The target was an LTXXQ motif family protein from Sphingobacteriales, possibly a single domain of it.

Target sequence: MNGKLKKGIWSIIFCMTLSASLFAQDHRERYEQIEAIKVAFITKKLDLTTDEAQKFWPVYNNYQKELMELMKKRREDRQKADIAPNDKINADLAYESKMLDLKKKYKKLYSRAIPAEKILLLYQAEREFREHLIKQLNHRRKSSN

Starting minibinder sequence: MSSDIFDSGSSPRENLIYFLASQLTDFVDDPDDADAQDRLIDELEENLDEWAEEVLEIAEDLV

This is the structural model for those sequences.
């Protein structure tokens, strides 16, 4: 520790970049810790080998990104004030179809990284993680008023 | 290149919000399921920072 700050002016420039993001990084670091715990929980539940984990996690991370993008797109489309009711119905149906296609796509991609029984465990582990967080948050919120 | 320092468009907070809210699309029998998902995302965006220490503690108990 004592030697890193003495590595001169180049470290100061790098540290100033990191320091400028410290306030955003403080909130981000907490959520990064929660994400790391989710990764550890899923890895343990699926009993992922090192080779499986290296193939699986890029696929999982891409799924989560595509899922979020799809959900955001749906929200943006629904917030437009000028959409006729029939067009809103069709947009919701298209969203449900795209969500199913996304799940089918990633089931196939997961199959290239892990065996089918671990894909079932993934879905169970995701459900357990979400339900535990939501249930415990609701319990604590009711206890606090 | 996947360093969080260089990816300012990615937000672990936002990822968690959408992960949690993705469960609610499974309530398709409710006539306003799409609105329910939007309401949950709004509630999480409004409150999750307040709950973040509790969420971390709850998650730590699983591992």
């Amino acid at each position: 520790m004592n030697g890193k700050l003495k590595k001169g002016i180049w470290s100061i420039i790098f540290c100033m970049t990191l320091s400028a993001s410290l306030f955003a990084q403080d909130h981000r670091e907490r959520y990064e810790q929660i994400e790391a715990i989710k990764v550890a929980f899923i890895t343990k539940k699926l009993d992922l080998t090192t080779d499986e984990a290296q193939k699986f996690w890029p696929v999982y991370n891409n799924y989560q990104k595509e899922l979020m993008e799809l959900m955001k797109k749906r929200r943006e489309d629904r917030q437009k004030a000028d959409i006729a009711p029939n067009d809103k119905i069709n947009a919701d149906l298209a969203y449900e179809s795209k969500m199913l296609d996304l799940k089918k796509k990633y089931k196939k991609l997961y199959s290239r990284a892990i065996p089918a029984e671990k894909i079932l465990l993934l879905y169970q582990a995701e459900r357990e993680f979400r339900e535990h967080l939501i249930k415990q948050l609701n319990h604590r919120r009711k206890s606090s008023n | 290149m996947s360093s969080d320092i260089f990816d300012s468009g990615s937000s672990p907070r936002e990822n968690l919000i959408y992960f949690l809210a993705s469960q609610l699309t499974d309530f398709v029998d409710d006539p306003d399921d799409a609105d329910a998902q939007d309401r949950l995302i709004d509630e999480l965006e409004e409150n999750l920072d307040e709950w973040a220490e509790e969420v971390l503690e709850i998650a730590e108990d699983l591992v």

All structures and outcomes here were model predictions, and experiments might tell a different story.

## Positions 7 and 15

The predicted effect of mutating the binder's D to L at position 7 and N to F at position 15 was a reduction in binding. Position 7, in a loop, found no lasting partner either way. The new ring in helix 1 lay against target K65 and M68, but the binder shifted and its F19 and L20 lost their packing on target R130.

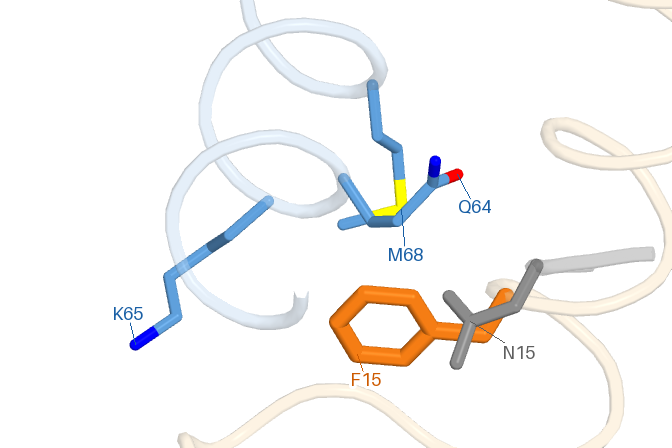
N to F at position 15, with the old side chain gray, the new one orange, and target Q64, K65 and M68 blue. Each close-up shows one of several predicted models, with close polar atoms joined by dashes; a bond that most other predictions lack is treated as absent in the text.

## Positions 48 and 62

With L to F at position 48 and L to H at position 62, the modelled interaction was badly undermined. In helix 3, position 48 lost its hold on target Y31. The histidine hydrogen-bonded to target H132 but left F129, suggesting that this aromatic patch preferred a nonpolar partner.

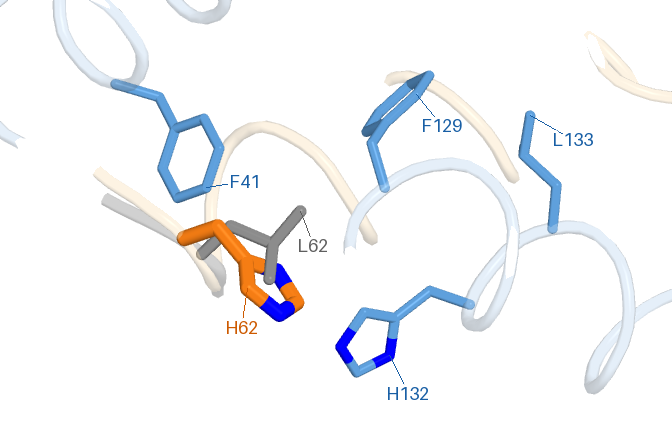
L to H at position 62, near target F41, F129 and H132.

## Positions 60 and 61

Putting in E to A at position 60 and D to E at position 61 brought a predicted improvement in binding. Alanine scarcely reached target I37, but it removed a charge from beside that hydrophobic residue. Glutamate, one carbon longer than aspartate, gained a hydrogen bond to target H132. Either could have helped, and both were carried forward.

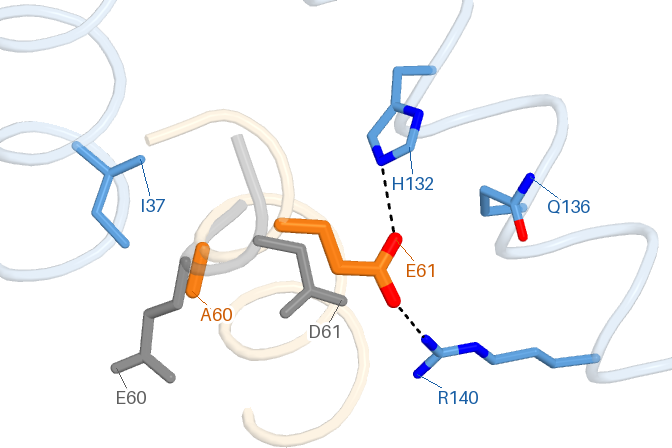
E to A at position 60 and D to E at position 61, near target I37 and H132.

## Positions 18 and 23

The variant with Y to R at position 18 and Q to F at position 23 was expected to bind far less avidly than the running best. It could not be placed reliably on the target. The tyrosine had rested on target M68, M71 and K72, where a positive charge may have been unwelcome, and the glutamine on target R130.

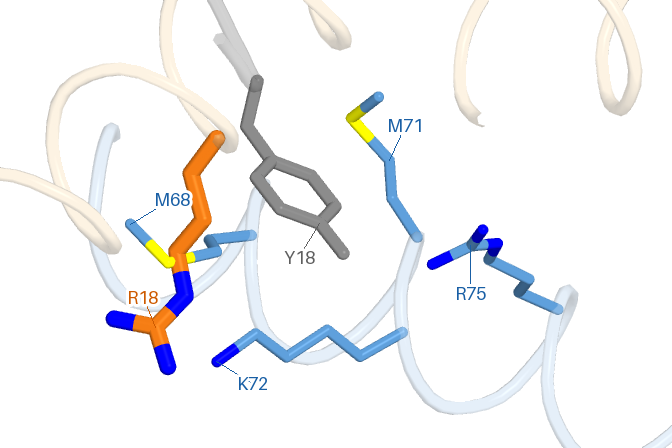
Y to R at position 18, overlaid on the earlier pose near target M68, M71 and K72.

## Positions 56 and 58

The computed effect of L to D at position 56 and I to T at position 58 was weaker binding. The leucine's packing on target Q33 and I34 disappeared. Threonine kept Q136 but lost the target's H132, L133 and R140. Polar replacements probably stripped helix 3 of useful hydrophobic surface.

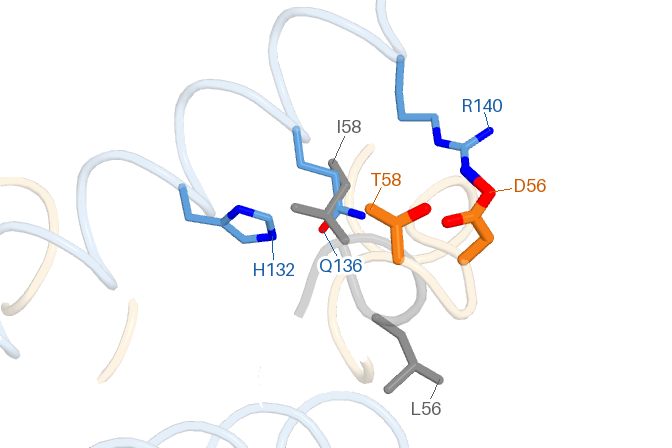
L to D at position 56 and I to T at position 58, near target H132 and Q136, with the old binder overlaid.

## Positions 49 and 60

With D to L at position 49 and A to I at position 60, the predicted interaction was reinforced. The leucine gave up hydrogen bonds to target H27 and Y31 but still lay against H27, while isoleucine restored packing on target I37 without a charge. Nonpolar contact may have repaid the lost bonds, although the binder also shifted. This became the running best.

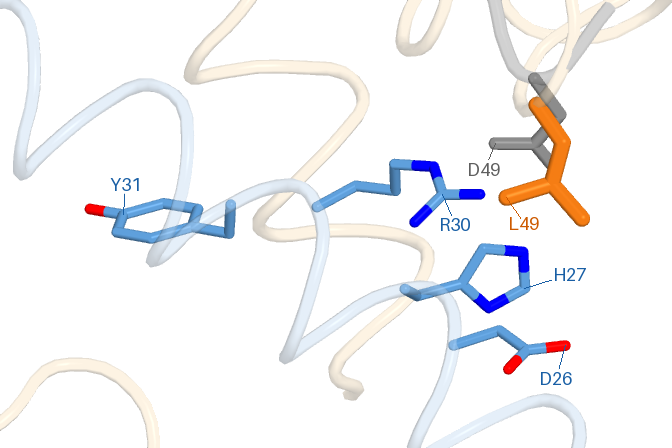
D to L at position 49, near target H27 and Y31.

## Positions 18 and 59

Introducing Y to M at position 18 and A to F at position 59 led to a large predicted loss of binding. Methionine kept most of the tyrosine's partners but lost target R75. Phenylalanine added target I34, K38 and F41 to alanine's I37 and F129, perhaps crowding the site, while binder D38 lost its salt bridge to target R74.

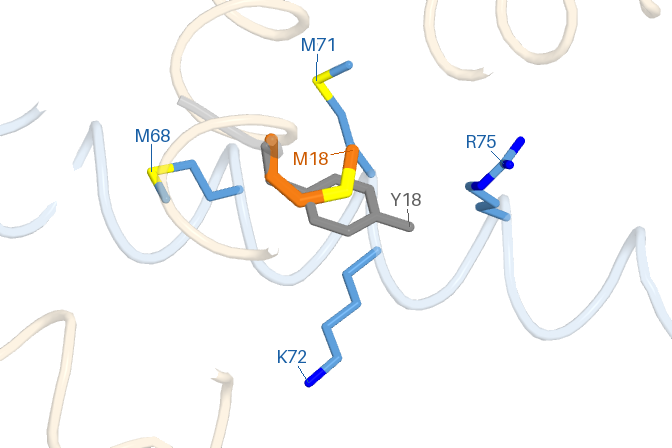
Y to M at position 18, near target M68, M71, K72 and R75.

## Positions 3 and 28

The variant with S to E at position 3 and V to P at position 28 was expected to bind more avidly than the running best. The glutamate only grazed target A20 and A24. Proline met target R74, where valine had made no lasting contact, and neighboring binder F27 gained target L70. Proline may have steadied this loop. Both mutations were kept.

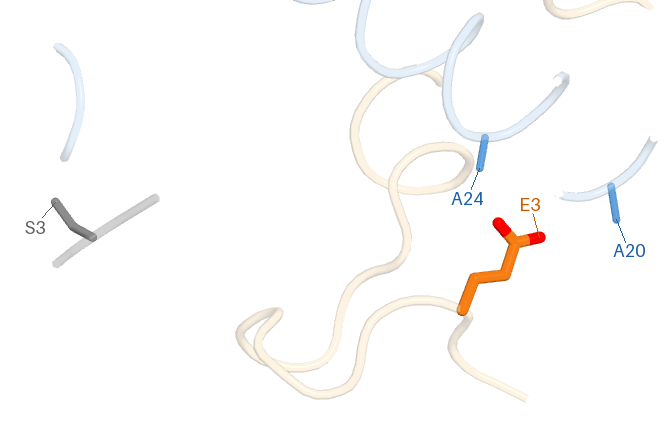
S to E at position 3, near target A20 and A24, with the old binder overlaid.

## Positions 27 and 59

The modelled effect of F to V at position 27 and A to F at position 59 was a reduction in binding. The loop's phenylalanine had nestled among target L70, M71, R74, Y95 and M99. Valine, probably too small for that site, met only target R130. Phenylalanine at 59 again added contacts without a net benefit.

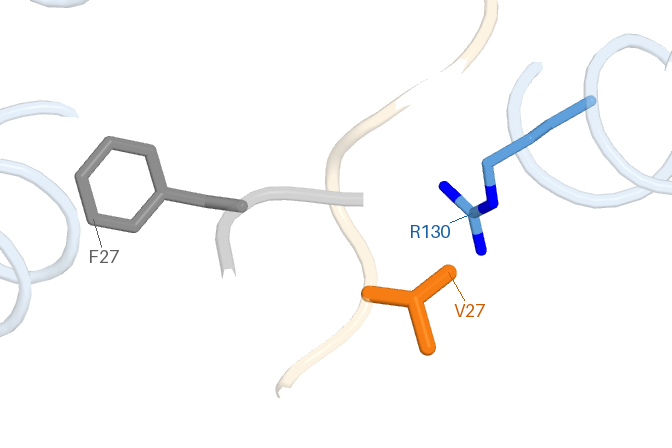
F to V at position 27, near target R130, with the old binder overlaid.

## Positions 14 and 23

With E to Q at position 14 and Q to S at position 23, the computed interaction was severely undermined. Neutralizing the glutamate removed its salt bridge to target K72. The much shorter serine lost glutamine's hydrogen bonds to target K38 and Q64. Helix 1 thus surrendered two likely polar anchors, and the binder shifted.

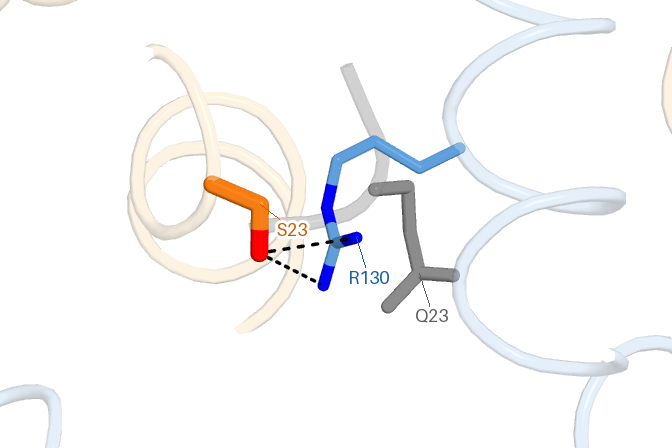
Q to S at position 23, near target R130, with the old binder overlaid.

## Positions 24 and 34

Taking on L to Y at position 24 and A to Q at position 34 cost the binder much of its predicted binding. No dependable arrangement emerged. The leucine had sat against target L133, perhaps a poor setting for a large ring with a hydroxyl. The alanine had merely brushed target R74 and R78.

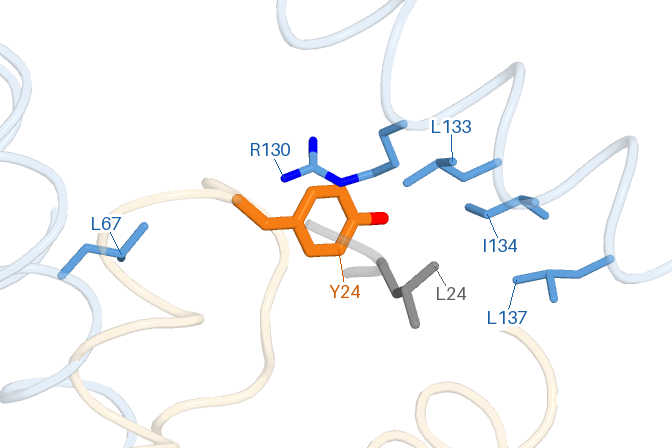
L to Y at position 24, overlaid on the earlier pose near target L133, I134 and L137.

## Positions 18 and 24

The variant with Y to W at position 18 and L to F at position 24 was expected to bind less avidly than the running best. Tryptophan added target R75, and phenylalanine added target I134 and L137. However, binder F27 lost target L70 and M71, so the extra bulk may have disturbed the fit nearby.

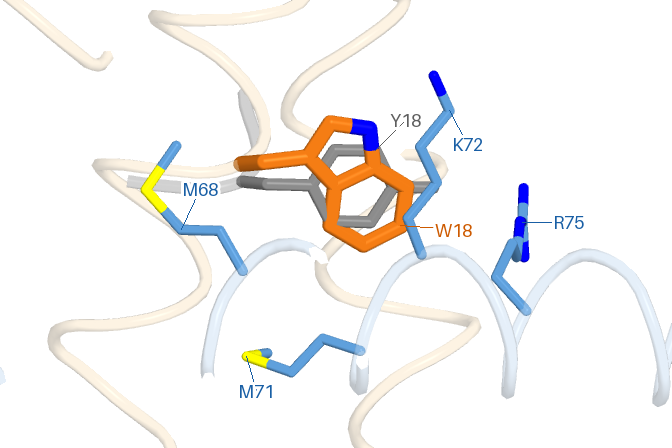
Y to W at position 18, near target M68, M71, K72 and R75.

## Positions 26 and 59

The predicted effect of D to P at position 26 and A to P at position 59 was a sharp reduction in binding. The complex had no trustworthy geometry. The first mutation removed the acid that had paired with target R130. The second put proline, which cannot donate a backbone hydrogen bond, inside helix 3.

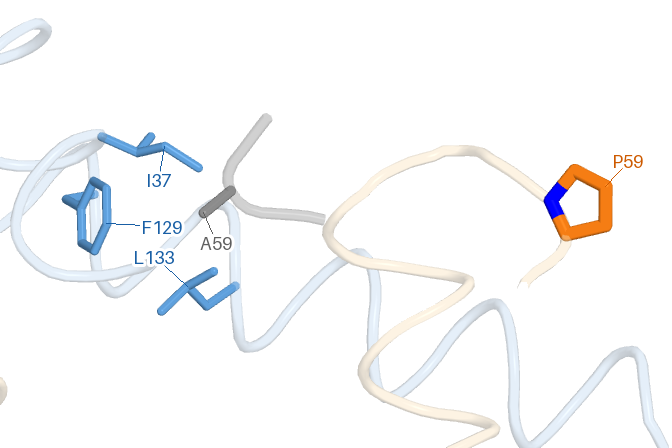
A to P at position 59, overlaid on the earlier pose near target I37, F129 and L133.

## Positions 4 and 59

With D to S at position 4 and A to P at position 59, the modelled interaction was greatly undermined. The binder sat differently, and position 59 left target I37 and F129. Position 4 had no stable partner before or after, making helix distortion by proline the likelier cause.

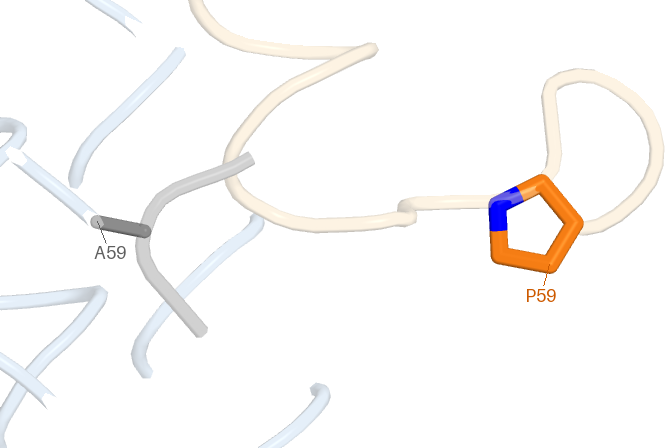
A to P at position 59, with the old binder overlaid and no target residue close enough to draw.

## Positions 27 and 52

Adopting F to Y at position 27 and A to L at position 52 gave a predicted loss of binding. Leucine added target H27 to alanine's R30. Tyrosine, though, kept only target M99 from the old ring's partners, suggesting that this largely nonpolar site accommodated a hydroxyl poorly.

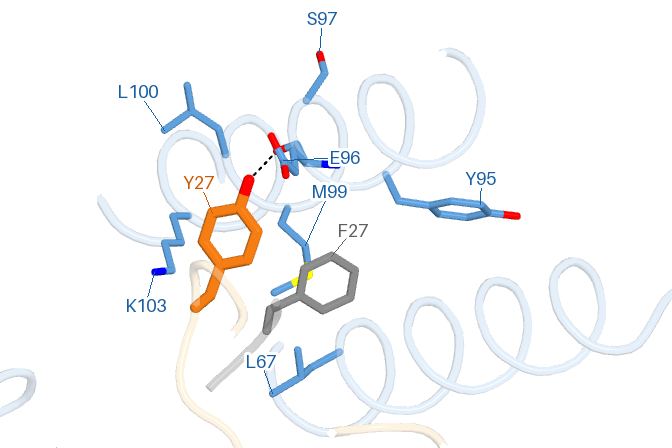
F to Y at position 27, near target Y95, E96 and M99.

## Positions 19 and 61

The variant with F to Y at position 19 and E to D at position 61 was expected to bind much less avidly than the running best. The binder shifted, and the ring left target Y31, I34, E35, Q64 and M68 for K38 and F129. Aspartate, apparently too short, lost the hydrogen bond to target H132 and the salt bridge to R140.

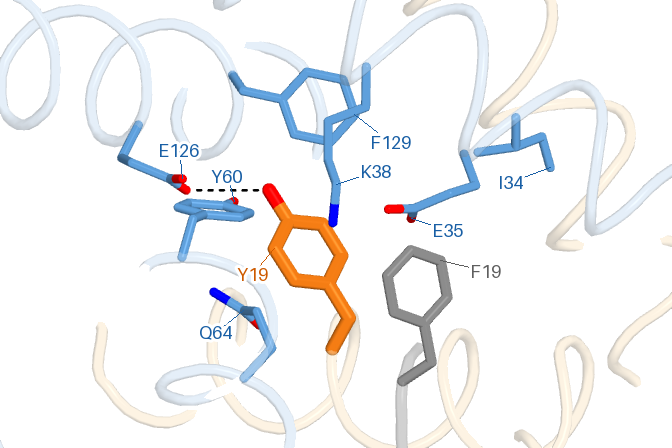
F to Y at position 19, near target I34, K38 and F129.

## Positions 42 and 59

The computed effect of D to W at position 42 and A to I at position 59 was reduced binding. In helix 2, tryptophan traded a salt bridge with target R75 for a glancing touch. Isoleucine added target I34, but like the other replacements at 59, it came with no overall gain.

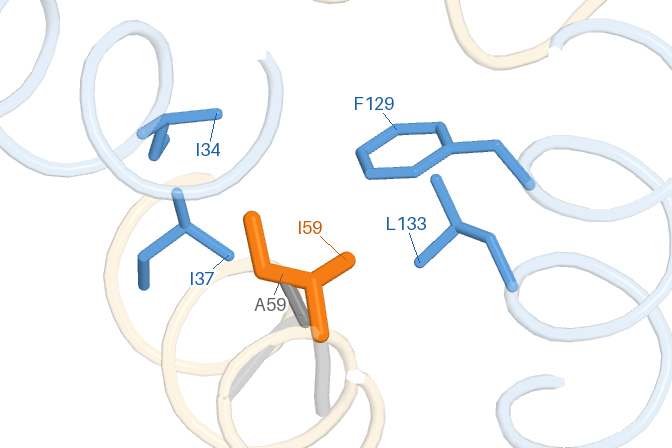
A to I at position 59, near target I34, I37 and F129.

## Positions 3 and 37

With E to S at position 3 and Q to D at position 37, the predicted interaction was essentially undisturbed. Serine had no lasting contact, hinting that position 3 mattered little. Aspartate formed a salt bridge with target R74, perhaps offset by binder F27 losing target L70 and M71. The running best stayed.

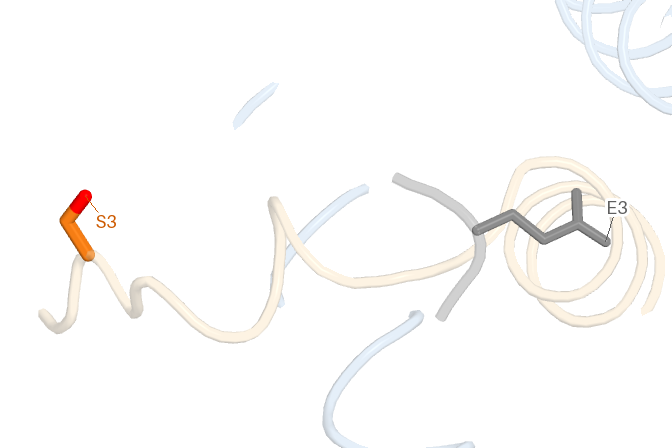
E to S at position 3, with the old binder overlaid and no target residue close enough to draw.

## Positions 43 and 55

Bringing in E to S at position 43 and V to T at position 55 produced a large predicted loss of binding. No credible placement remained. The glutamate had hardly met target R141, whereas the valine had packed against target I34 and L133. Threonine's hydroxyl in that hydrophobic spot was the likelier problem.

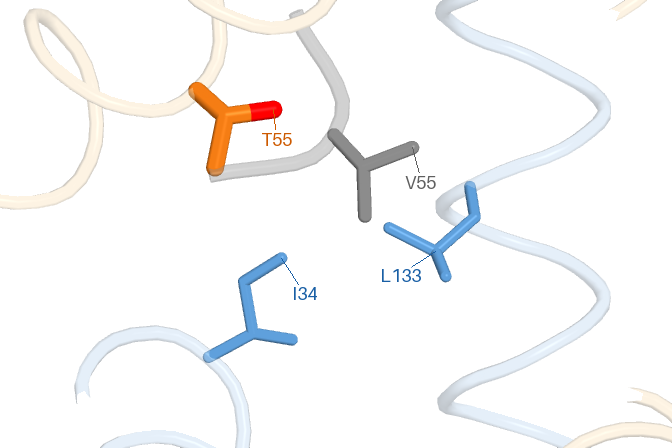
V to T at position 55, overlaid on the earlier pose near target I34 and L133.

## What the predictions favored

The best design overall carried E3, P28, L49, I60 and E61. It was predicted to bind far better than the start, with a confidently modelled interface.

Final sequence: MSEDIFDSGSSPRENLIYFLASQLTDFPDDPDDADAQDRLIDELEENLLEWAEEVLEIAIELV

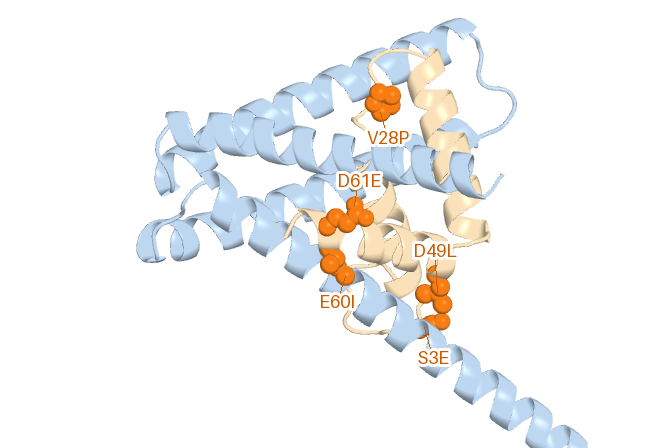
The final complex, with the target pale blue, the binder pale orange and the changed side chains as orange spheres.

Because mutations came in pairs, individual preferences remained inferences. The predictions favored a nonpolar face on binder helix 3, with V55, L56, I58, A59, I60 and L62 covering target I34, I37, F41, F129 and L133, and L49 beside target H27. They also favored binder Y18 against target M68 and M71, F19 against Y31 and I34, and F27 among L70, Y95 and M99.

Around that core, the favored design offered acids to the target's positive charges: binder E14 to K72, D26 to R130, D38 and D42 to R75, and E61 to R140 as well as H132. Binder Q23 supplied hydrogen bonds to target K38 and Q64.

The predictions argued against shortening or neutralizing those polar anchors, adding polar groups at binder positions 19, 27, 55, 56, 58 or 62, enlarging positions 24 or 59, and putting proline inside helix 3.